The target is an enamine/imine deaminase from Candidatus Lokiarchaeota: MVKEIISTSNAPKALGPYSQAVKIDKSLYISGQIAIDPKTGDIPEGIEAQTHQIFSNIKAILDSVGFSLSDVVSCDVYMKNLKDFPLMNKIYAEIFDPFCNKSGYPSRATVEVSNIPKGALLEIKTIAIKK

The starting design is an 86-residue minibinder: SERRRELRERREELIEVLRRVIEGQLRKHPEARREVEEAIRLIERGPEGLEEAARRLRELARRGLPSRIVLFDVVDRLRRIRAEAQ

Folding the sequences together gives this model.
Amino acid sequence: MVKEIISTSNAPKALGPYSQAVKIDKSLYISGQIAIDPKTGDIPEGIEAQTHQIFSNIKAILDSVGFSLSDVVSCDVYMKNLKDFPLMNKIYAEIFDPFCNKSGYPSRATVEVSNIPKGALLEIKTIAIKK
Amino acid sequence: SERRRELRERREELIEVLRRVIEGQLRKHPEARREVEEAIRLIERGPEGLEEAARRLRELARRGLPSRIVLFDVVDRLRRIRAEAQ
């Protein structure tokens, strides 16, 4: 069992006592992503833009170890307000629908939370497993 | 050979992903759909078509269409297949 600490400059840096991601053999544990743009450090306005930015960050981390979106097996979604669920879910479906015939959808939980770091509207924790 | 079969299967998987993008996210974008269809034809040609397919899909993804994240993922996977085919 080989543990690797993963860090790419194409996703937001870990700014605390955590790793951007940890890879153990063929499993990748990606730290919760909020919608920080790694180029500007800003968080875009609105749930749709933030959901897009989160998946861009997740993809960058996947890419850094040769994984793809089709390897994602689990997403935990933490939302500031569940009224935003339909718009979040629209983007989420756009990401995963193309893969569903072969890979199926990732497992998912979606919950409302009191606060998210930096005032973000959502955070997504992701696990991927390479076949 | 077994390796050629594996690489062909990976190409066919990506073609199916692209067809779902056409039918879903690009349903209302006829010019983008045509660009993806052309990329599919290039991928079907075999390893020699993969770099041009990736180039076209990357240019399309840069336009910021709803499919861009998936298209970038396909581009990256096409380039890995090409590198493995040597």
């Amino acid at each position: 069992m080989v543990k690797e600490i993963i860090s790419t400059s194409n996703a937001p840096k870990a700014l605390g006592p955590y790793s951007q991601a940890v890879k153990i053999d063929k499993s990748l544990y990606i730290s919760g992503q909020i919608a920080i743009d790694p180029k500007t450090g800003d968080i875009p306005e609105g749930i749709e833009a933030q959901t897009h930015q989160i998946f861009s960050n997740i993809k960058a981390i996947l890419d850094s170890v040769g994984f793809s979106l089709s390897d994602v097996v689990s997403c935990d979604v933490y939302m500031k307000n569940l009224k935003d669920f339909p718009l979040m879910n629209k983007i989420y479906a756009e990401i995963f629908d193309p893969f569903c015939n072969k890979s199926g959808y990732p497992s998912r939980a979606t919950v409302e939370v009191s606060n998210i770091p930096k005032g973000a509207l959502l955070e997504i924790k992701t696990i991927a497993i390479k076949k | 050979s077994e390796r050629r079969r594996e690489l062909r299967e990976r190409r066919e998987e990506l073609i199916e992903v692209l067809r779902r993008v056409i039918e879903g996210q690009l349903r209302k974008h006829p010019e983008a759909r045509r660009e993806v269809e052309e990329a599919i034809r290039l991928i079907e040609r075999g390893p020699e078509g993969l770099e041009e397919a990736a180039r076209r899909l990357r240019e399309l993804a840069r336009r910021g269409l709803p499919s861009r994240i998936v298209l970038f993922d396909v581009v990256d996977r096409l380039r890995r297949i090409r590198a493995e085919a040597q």

The site is mostly helical. It combines the target's nonpolar Phe55, Leu69, Ile95, Pro98 and Phe99 with polar residues such as His52, Lys59, Asp63, Glu94, Asn101 and Lys102, and with a loop from Gly66 to Ser68. The binder meets it with helices 1 and 4. All structures and effects on binding described here are a model's plausible estimates, and none has been measured. Every mutation is in the binder, and each mutant is compared with the parent, the best design up to that point.

What does D73R, in helix 4, do?

Result: Predicted affinity falls sharply. Asp73 lies against the target's Lys59 and Leu69, close to the like-charged Asp63. Arginine might seem to relieve that repulsion, but the model can no longer place the binder reliably. A long, positive side chain may fit poorly beside target Lys59.

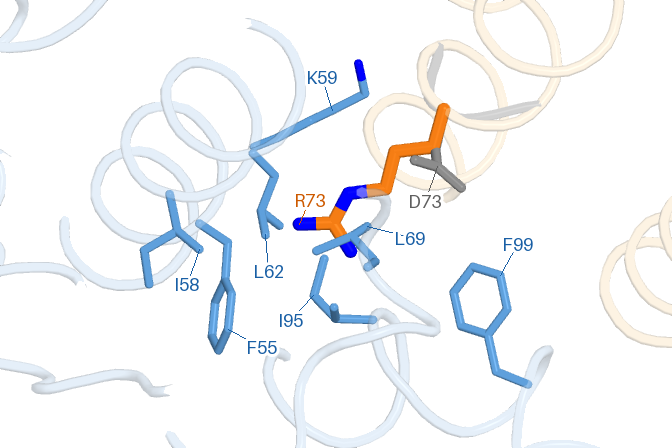
D73R overlaid on the parent's pose near target Lys59 and Leu69, with the old side chain gray, the new one orange and target residues blue. Here and below, any dashes link polar atoms that lie close in one sampled model; the text counts only contacts that most of the models share.

How do I69A, D76A and R80K fare together in helix 4?

Result: The trio is predicted to be strongly deleterious, and the binding mode becomes uncertain. Alanine has little to replace Ile69's packing against the target's His52, Phe55 and Ile95, and cannot form Asp76's salt bridge to target Lys59. Arg80, which touches target Gly66, also changes, so the blame cannot be assigned.

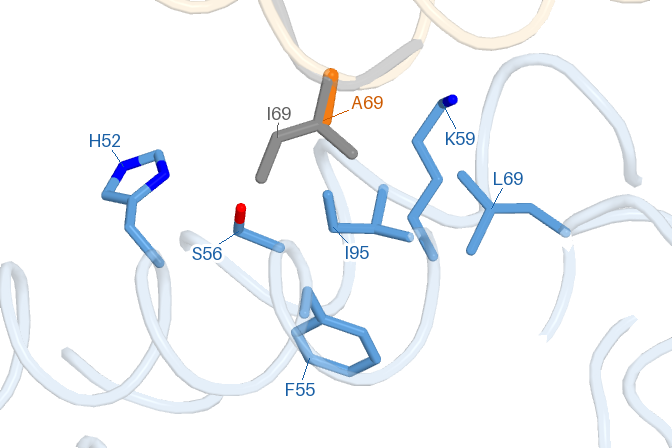
I69A overlaid on the parent's pose, with target His52, Phe55 and Ile95.

What follows from R20L, F72Y and R80I?

Result: This mutant is far inferior by the score, with no dependable placement. In helix 1, Arg20 hydrogen-bonds to the target's Asn101 and Asp97 backbone, which a leucine side chain cannot do. The helix 4 changes, beside target Lys59 and Gly66, may also contribute.

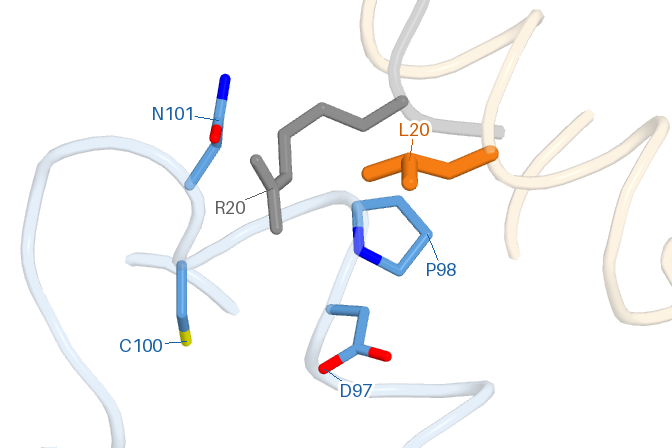
R20L with target Asp97, Pro98 and Asn101.

What about V21A, R77P and R80A?

Result: Predicted affinity drops steeply, and the docking is unresolved. The three original side chains touch the target's Pro98, Ser68 and Gly66, respectively. Besides trimming these surfaces, the mutant puts proline inside helix 4, where its missing backbone NH could disrupt the helix.

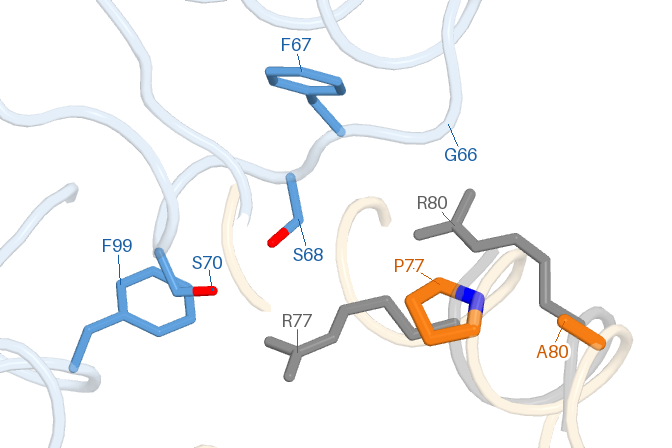
R77P and R80A overlaid on the parent's pose, with target Gly66, Ser68 and Ser70.

Does F72Q, in helix 4, make a difference?

Result: It is predicted to be neutral, and the parent stays. Glutamine rests against target Lys59 as phenylalanine does, suggesting that this contact needs no aromatic ring.

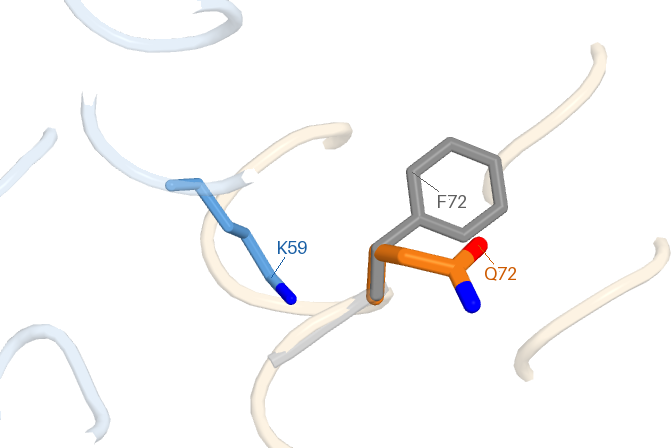
F72Q beside target Lys59.

How does a mutant with Q25F, I69T and D73Y compare?

Result: By the score it is greatly inferior, and its position on the target is uncertain. Phenylalanine cannot make Gln25's hydrogen bond to the backbone of target Glu94. Threonine brings polarity to a largely nonpolar contact, and tyrosine may crowd target Lys59 and Leu69. Any of these could be responsible.

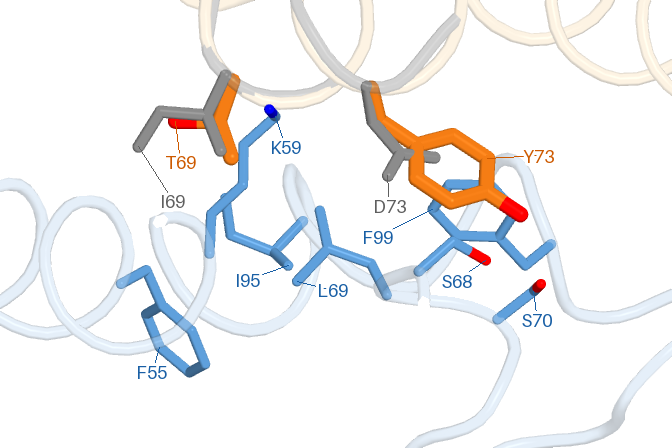
D73Y and I69T overlaid on the parent's pose, with target Phe55, Lys59, Leu69 and Ile95.

What happens with R20M, Q25Y and P66A?

Result: Predicted affinity falls, and no reliable complex emerges. The binder's loop residue Pro66 only grazes the target, whereas Arg20 and Gln25 hydrogen-bond to the backbone of target Asp97 and Glu94. Replacing those polar groups is a plausible cause, though losing proline could also loosen the loop.

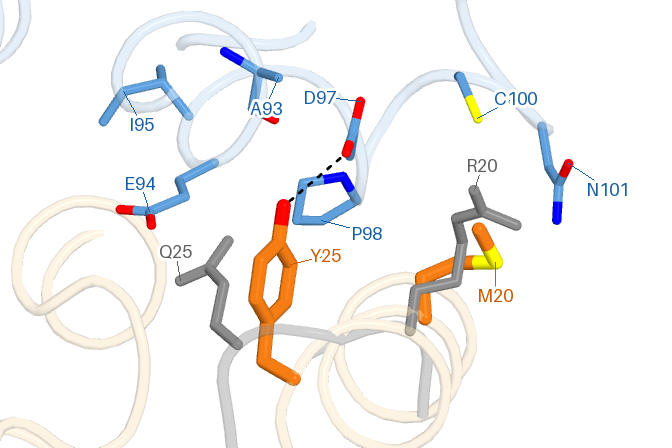
R20M and Q25Y with target Glu94, Asp97, Pro98 and Asn101.

What is the effect of V17T, L65E and F72Q?

Result: The combination is predicted to be deleterious, leaving the pose in doubt. Since F72Q alone is neutral, suspicion falls on the others. Threonine adds a hydroxyl where Val17 meets target Phe99. The binder's Leu65 has no lasting target contact, but a charge there might disturb the binder's own fold.

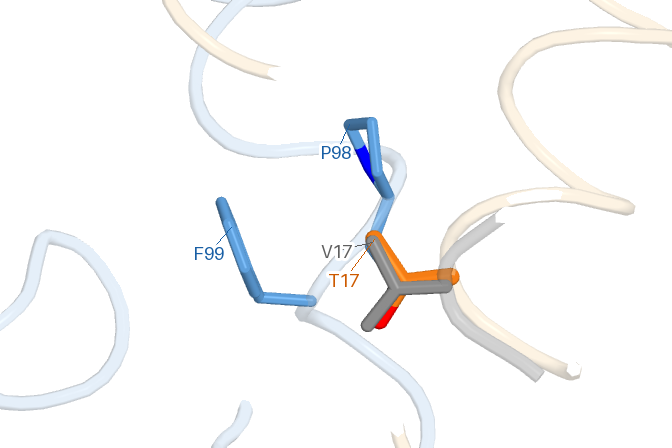
V17T with target Pro98 and Phe99.

What does R77Q do in helix 4?

Result: Predicted affinity rises sharply, and this mutant becomes the parent. Arg77 lies against target Ser68 and hydrogen-bonds to target Ser70, while Gln77 both touches and hydrogen-bonds to Ser68. The binder's Asp73 gains its own bond to that serine and is no longer close to target Asp63, and Ile69 reaches target Ser56. The shorter, neutral amide seems to let helix 4 settle more comfortably.

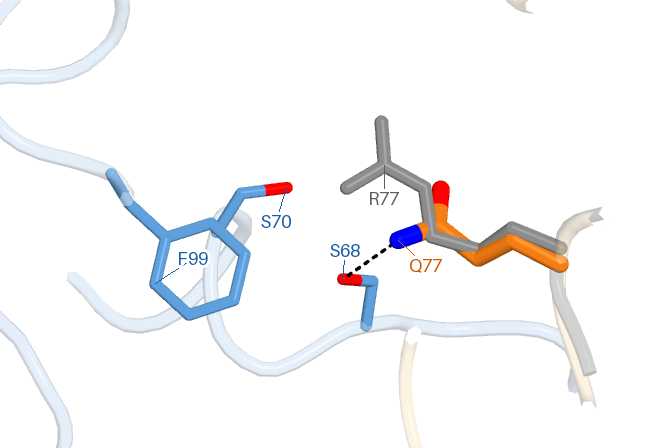
R77Q with target Ser68, Ser70 and Phe99.

How do R4E, V21A and H29Y affect the design?

Result: The mutant is inferior by the score. Binder positions 4 and 29 make no consistent target contact before or after. In helix 1, Ala21 loses valine's contact with target Pro98, which makes it the likeliest cause.

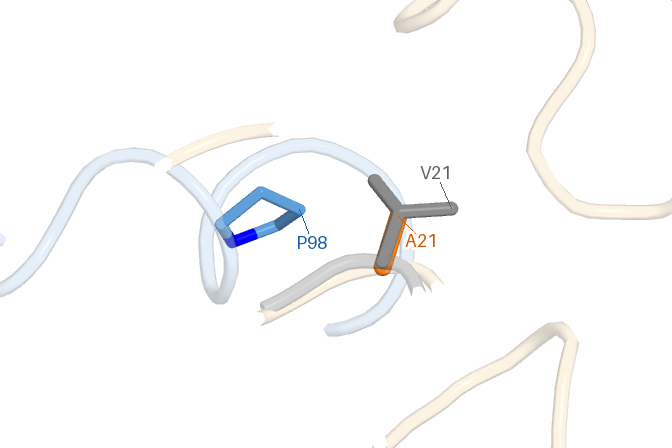
V21A, from the triple mutant, beside target Pro98.

And what of V21A alone?

Result: Predicted affinity falls. The contact with target Pro98 disappears, as does the hydrogen bond from the binder's Arg20 to the backbone of target Asp97. Valine's branched side chain appears both to cover the proline ring and to help position its neighbor.

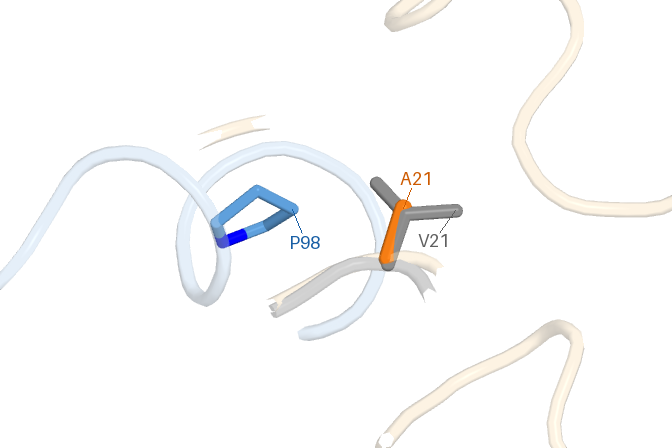
V21A as a single mutation, beside target Pro98.

What comes of E13M, D73P and R80K?

Result: They are predicted to be highly deleterious, and the model finds no convincing arrangement. In this parent, Glu13 forms a salt bridge with target Lys102, Asp73 bonds to target Ser68 and the Leu69 backbone, and Arg80 to target Asp63 and the Phe67 backbone. The mutations put all of these at risk, and proline may also bend helix 4.

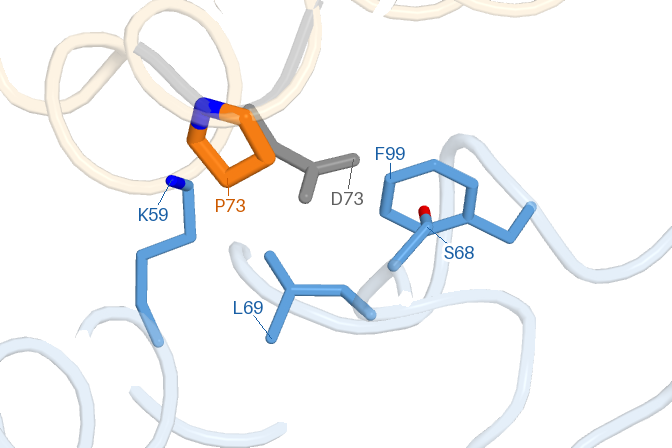
D73P overlaid on the parent's pose, with target Lys59, Ser68 and Leu69.

How do Q25N, E52R and D76S perform?

Result: This mutant is superior by the score and becomes the parent. Asn25 keeps the bond to the backbone of target Glu94, and the binder's Arg52, in helix 3, makes no regular target contact. Asp76 pairs with target Lys59 but sits against the like-charged Asp63, whereas Ser76 hydrogen-bonds to both. A hydroxyl can donate and accept, so it plausibly suits this mixed pair, though D76S is not tested alone.

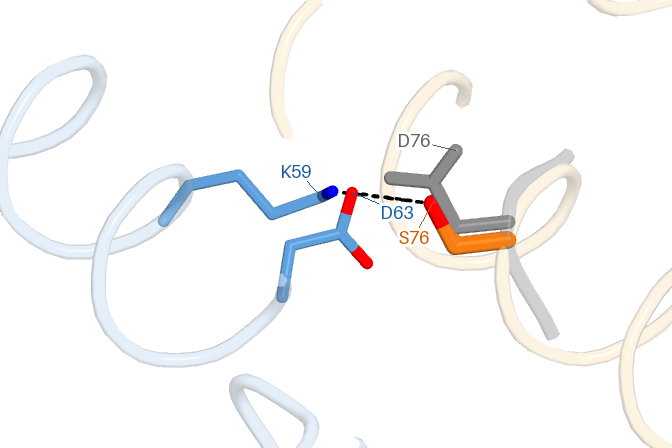
D76S with target Lys59 and Asp63.

What do E13N, E16A and D73E bring?

Result: Predicted affinity declines. In helix 1, Asn13 retains only a faint contact with target Lys102, and Ala16 gives up a marginal one with target Asn101. Glu73 gains a salt bridge to target Lys59 but comes close to the negative Asp63. The binder's hydrogen bonds to target Ser68 vanish, as does Ser76's bond to target Asp63, suggesting that the extra length upsets a polar network.

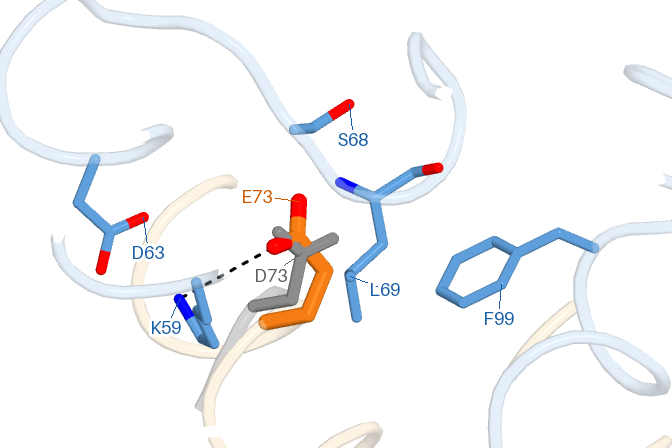
D73E with target Lys59, Asp63, Ser68 and Leu69.

Where do N25H, V70I and F72Y leave the design?

Result: They leave it far inferior by the score. His25 keeps the bond to the backbone of target Glu94 and also touches Pro98. Ile70 meets the target's Ile95, Pro98 and Phe99 as valine does, and Tyr72 still only brushes target Lys59. The contacts do not explain the loss, although crowding by the larger side chains is possible.

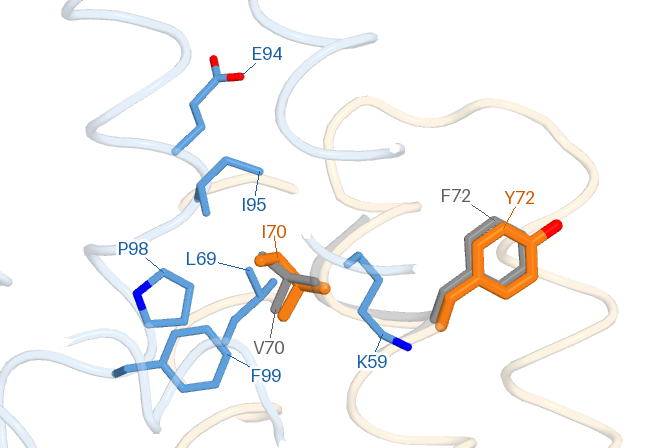
V70I and F72Y with target Lys59, Ile95, Pro98 and Phe99.

What is the outcome of E13D, R68Y and F72E?

Result: The set is predicted to be beneficial and is carried forward. Asp13 forms a salt bridge with target Lys102, which Glu13 only rests against in this parent. At binder position 68 in helix 4, tyrosine lies against target His52, where arginine has no stable contact. Glu72 stays at the fringe of target Lys59. The ion pair and the aromatic contact may both help, but neither is isolated.

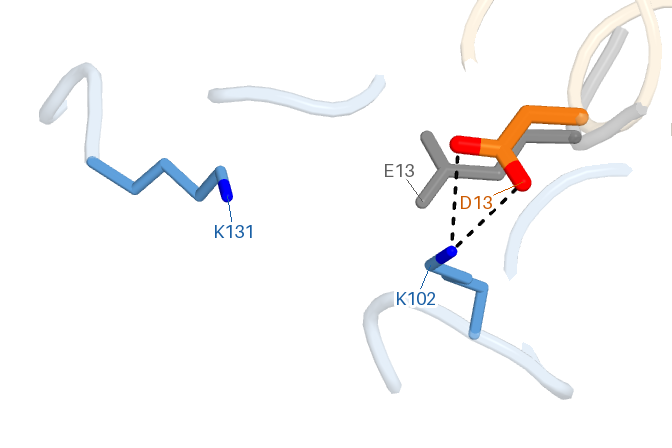
E13D with target Lys102 and Lys131.

Does E72Q change anything?

Result: Predicted affinity is essentially unchanged, so the parent keeps Glu72. Glutamine sits somewhat more fully against target Lys59. A negative charge at this binder position therefore seems unimportant, despite the nearby lysine.

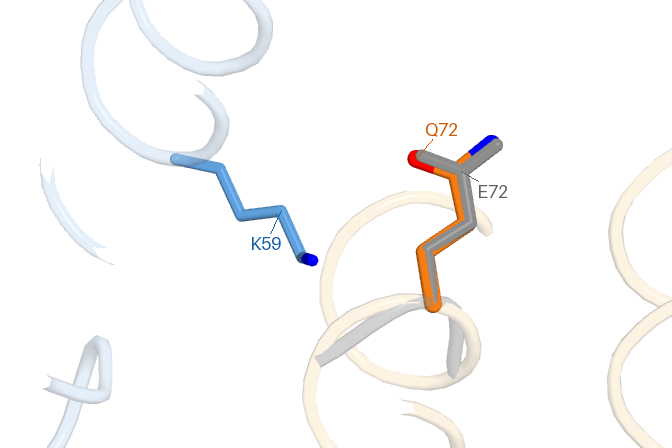
E72Q beside target Lys59.

How does the design respond to N25R, D73Q and Q77M?

Result: The mutant is inferior by the score. Arg25 bonds to the backbone of target Lys90 instead of Glu94. Gln73 trades its bond to target Ser68 for one to Asp63, and Met77 touches that serine without bonding to it. Losing these hydrogen bonds to the target's loop is a likely cost, though the mutations cannot be separated.

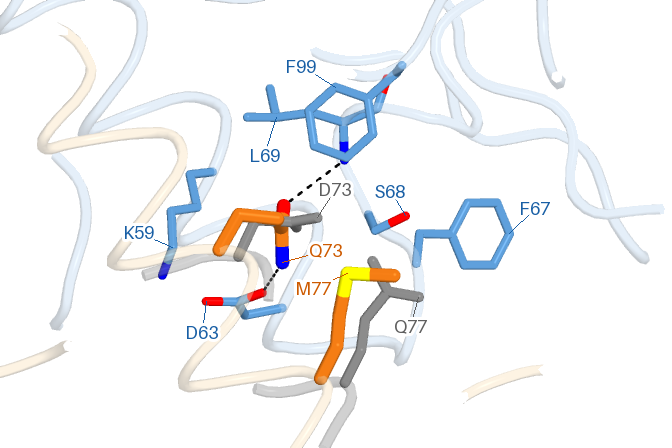
D73Q and Q77M with target Asp63, Ser68 and Leu69.

What results from R20I, N25H and Y68H?

Result: Together they are predicted to be deleterious. Ile20 still touches target Pro98 but loses arginine's bonds to target Asn101 and the Asp97 backbone. His25 keeps its bond to target Glu94, while the binder's His68 only skims target His52. The binder's Asp73 also loses its bond to target Ser68. Weaker anchoring of both helices could account for the decline.

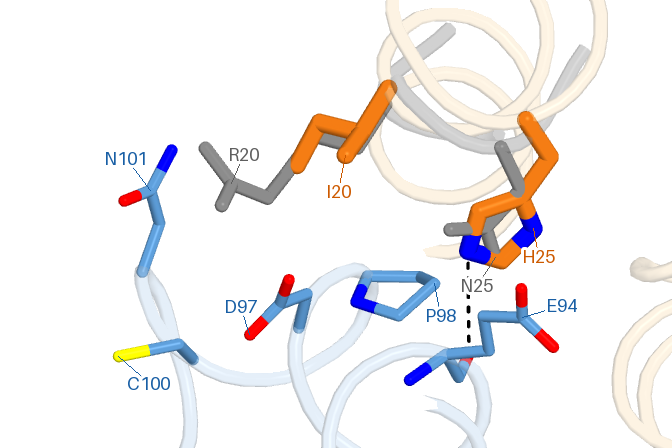
R20I and N25H with target Glu94, Asp97, Pro98 and Asn101.

The best design overall carries E13D, Q25N, E52R, R68Y, F72E, D76S and R77Q. It is far superior to the start by the score, and its interface is predicted with confidence: SERRRELRERREDLIEVLRRVIEGNLRKHPEARREVEEAIRLIERGPEGLERAARRLRELARRGLPSYIVLEDVVSQLRRIRAEAQ

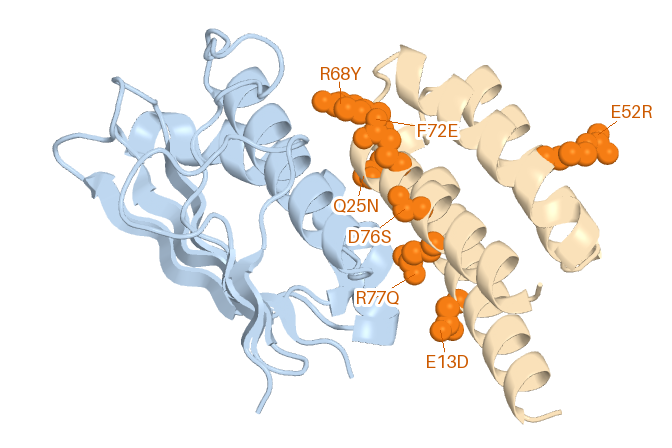
The whole final complex, with the target pale blue, the binder pale orange and side chains that differ from the start shown as orange spheres.

For this target, the predictions favor a compact nonpolar center surrounded by well-fitted polar groups. The binder's Val17, Val21, Ile69 and Val70 cover the target's Phe55, Ile95, Pro98 and Phe99, with Val21 directly supported by a single mutation. Along helix 1, the favored residues are aspartate at 13 for target Lys102, arginine at 20 for target Asn101 and the Asp97 backbone, and an amide at 25 for the target's Glu94 backbone.

In helix 4, the clearest predicted gain comes from glutamine at 77, which joins Asp73 in bonding to target Ser68. The best design also has a small hydroxyl at 76 for target Lys59 and Asp63, arginine at 80 for target Asp63 and the Phe67 backbone, and an aromatic ring at 68 against target His52. Binder position 72 accepts phenylalanine, glutamine or glutamate.

The predictions argue against shrinking Val21 or placing arginine at binder position 73. With less certainty, because the mutations come in groups, they also disfavor other replacements of Asp73, nonpolar residues at 20, bulky ones at 25, smaller or polar substitutes in the nonpolar center, and proline within helix 4.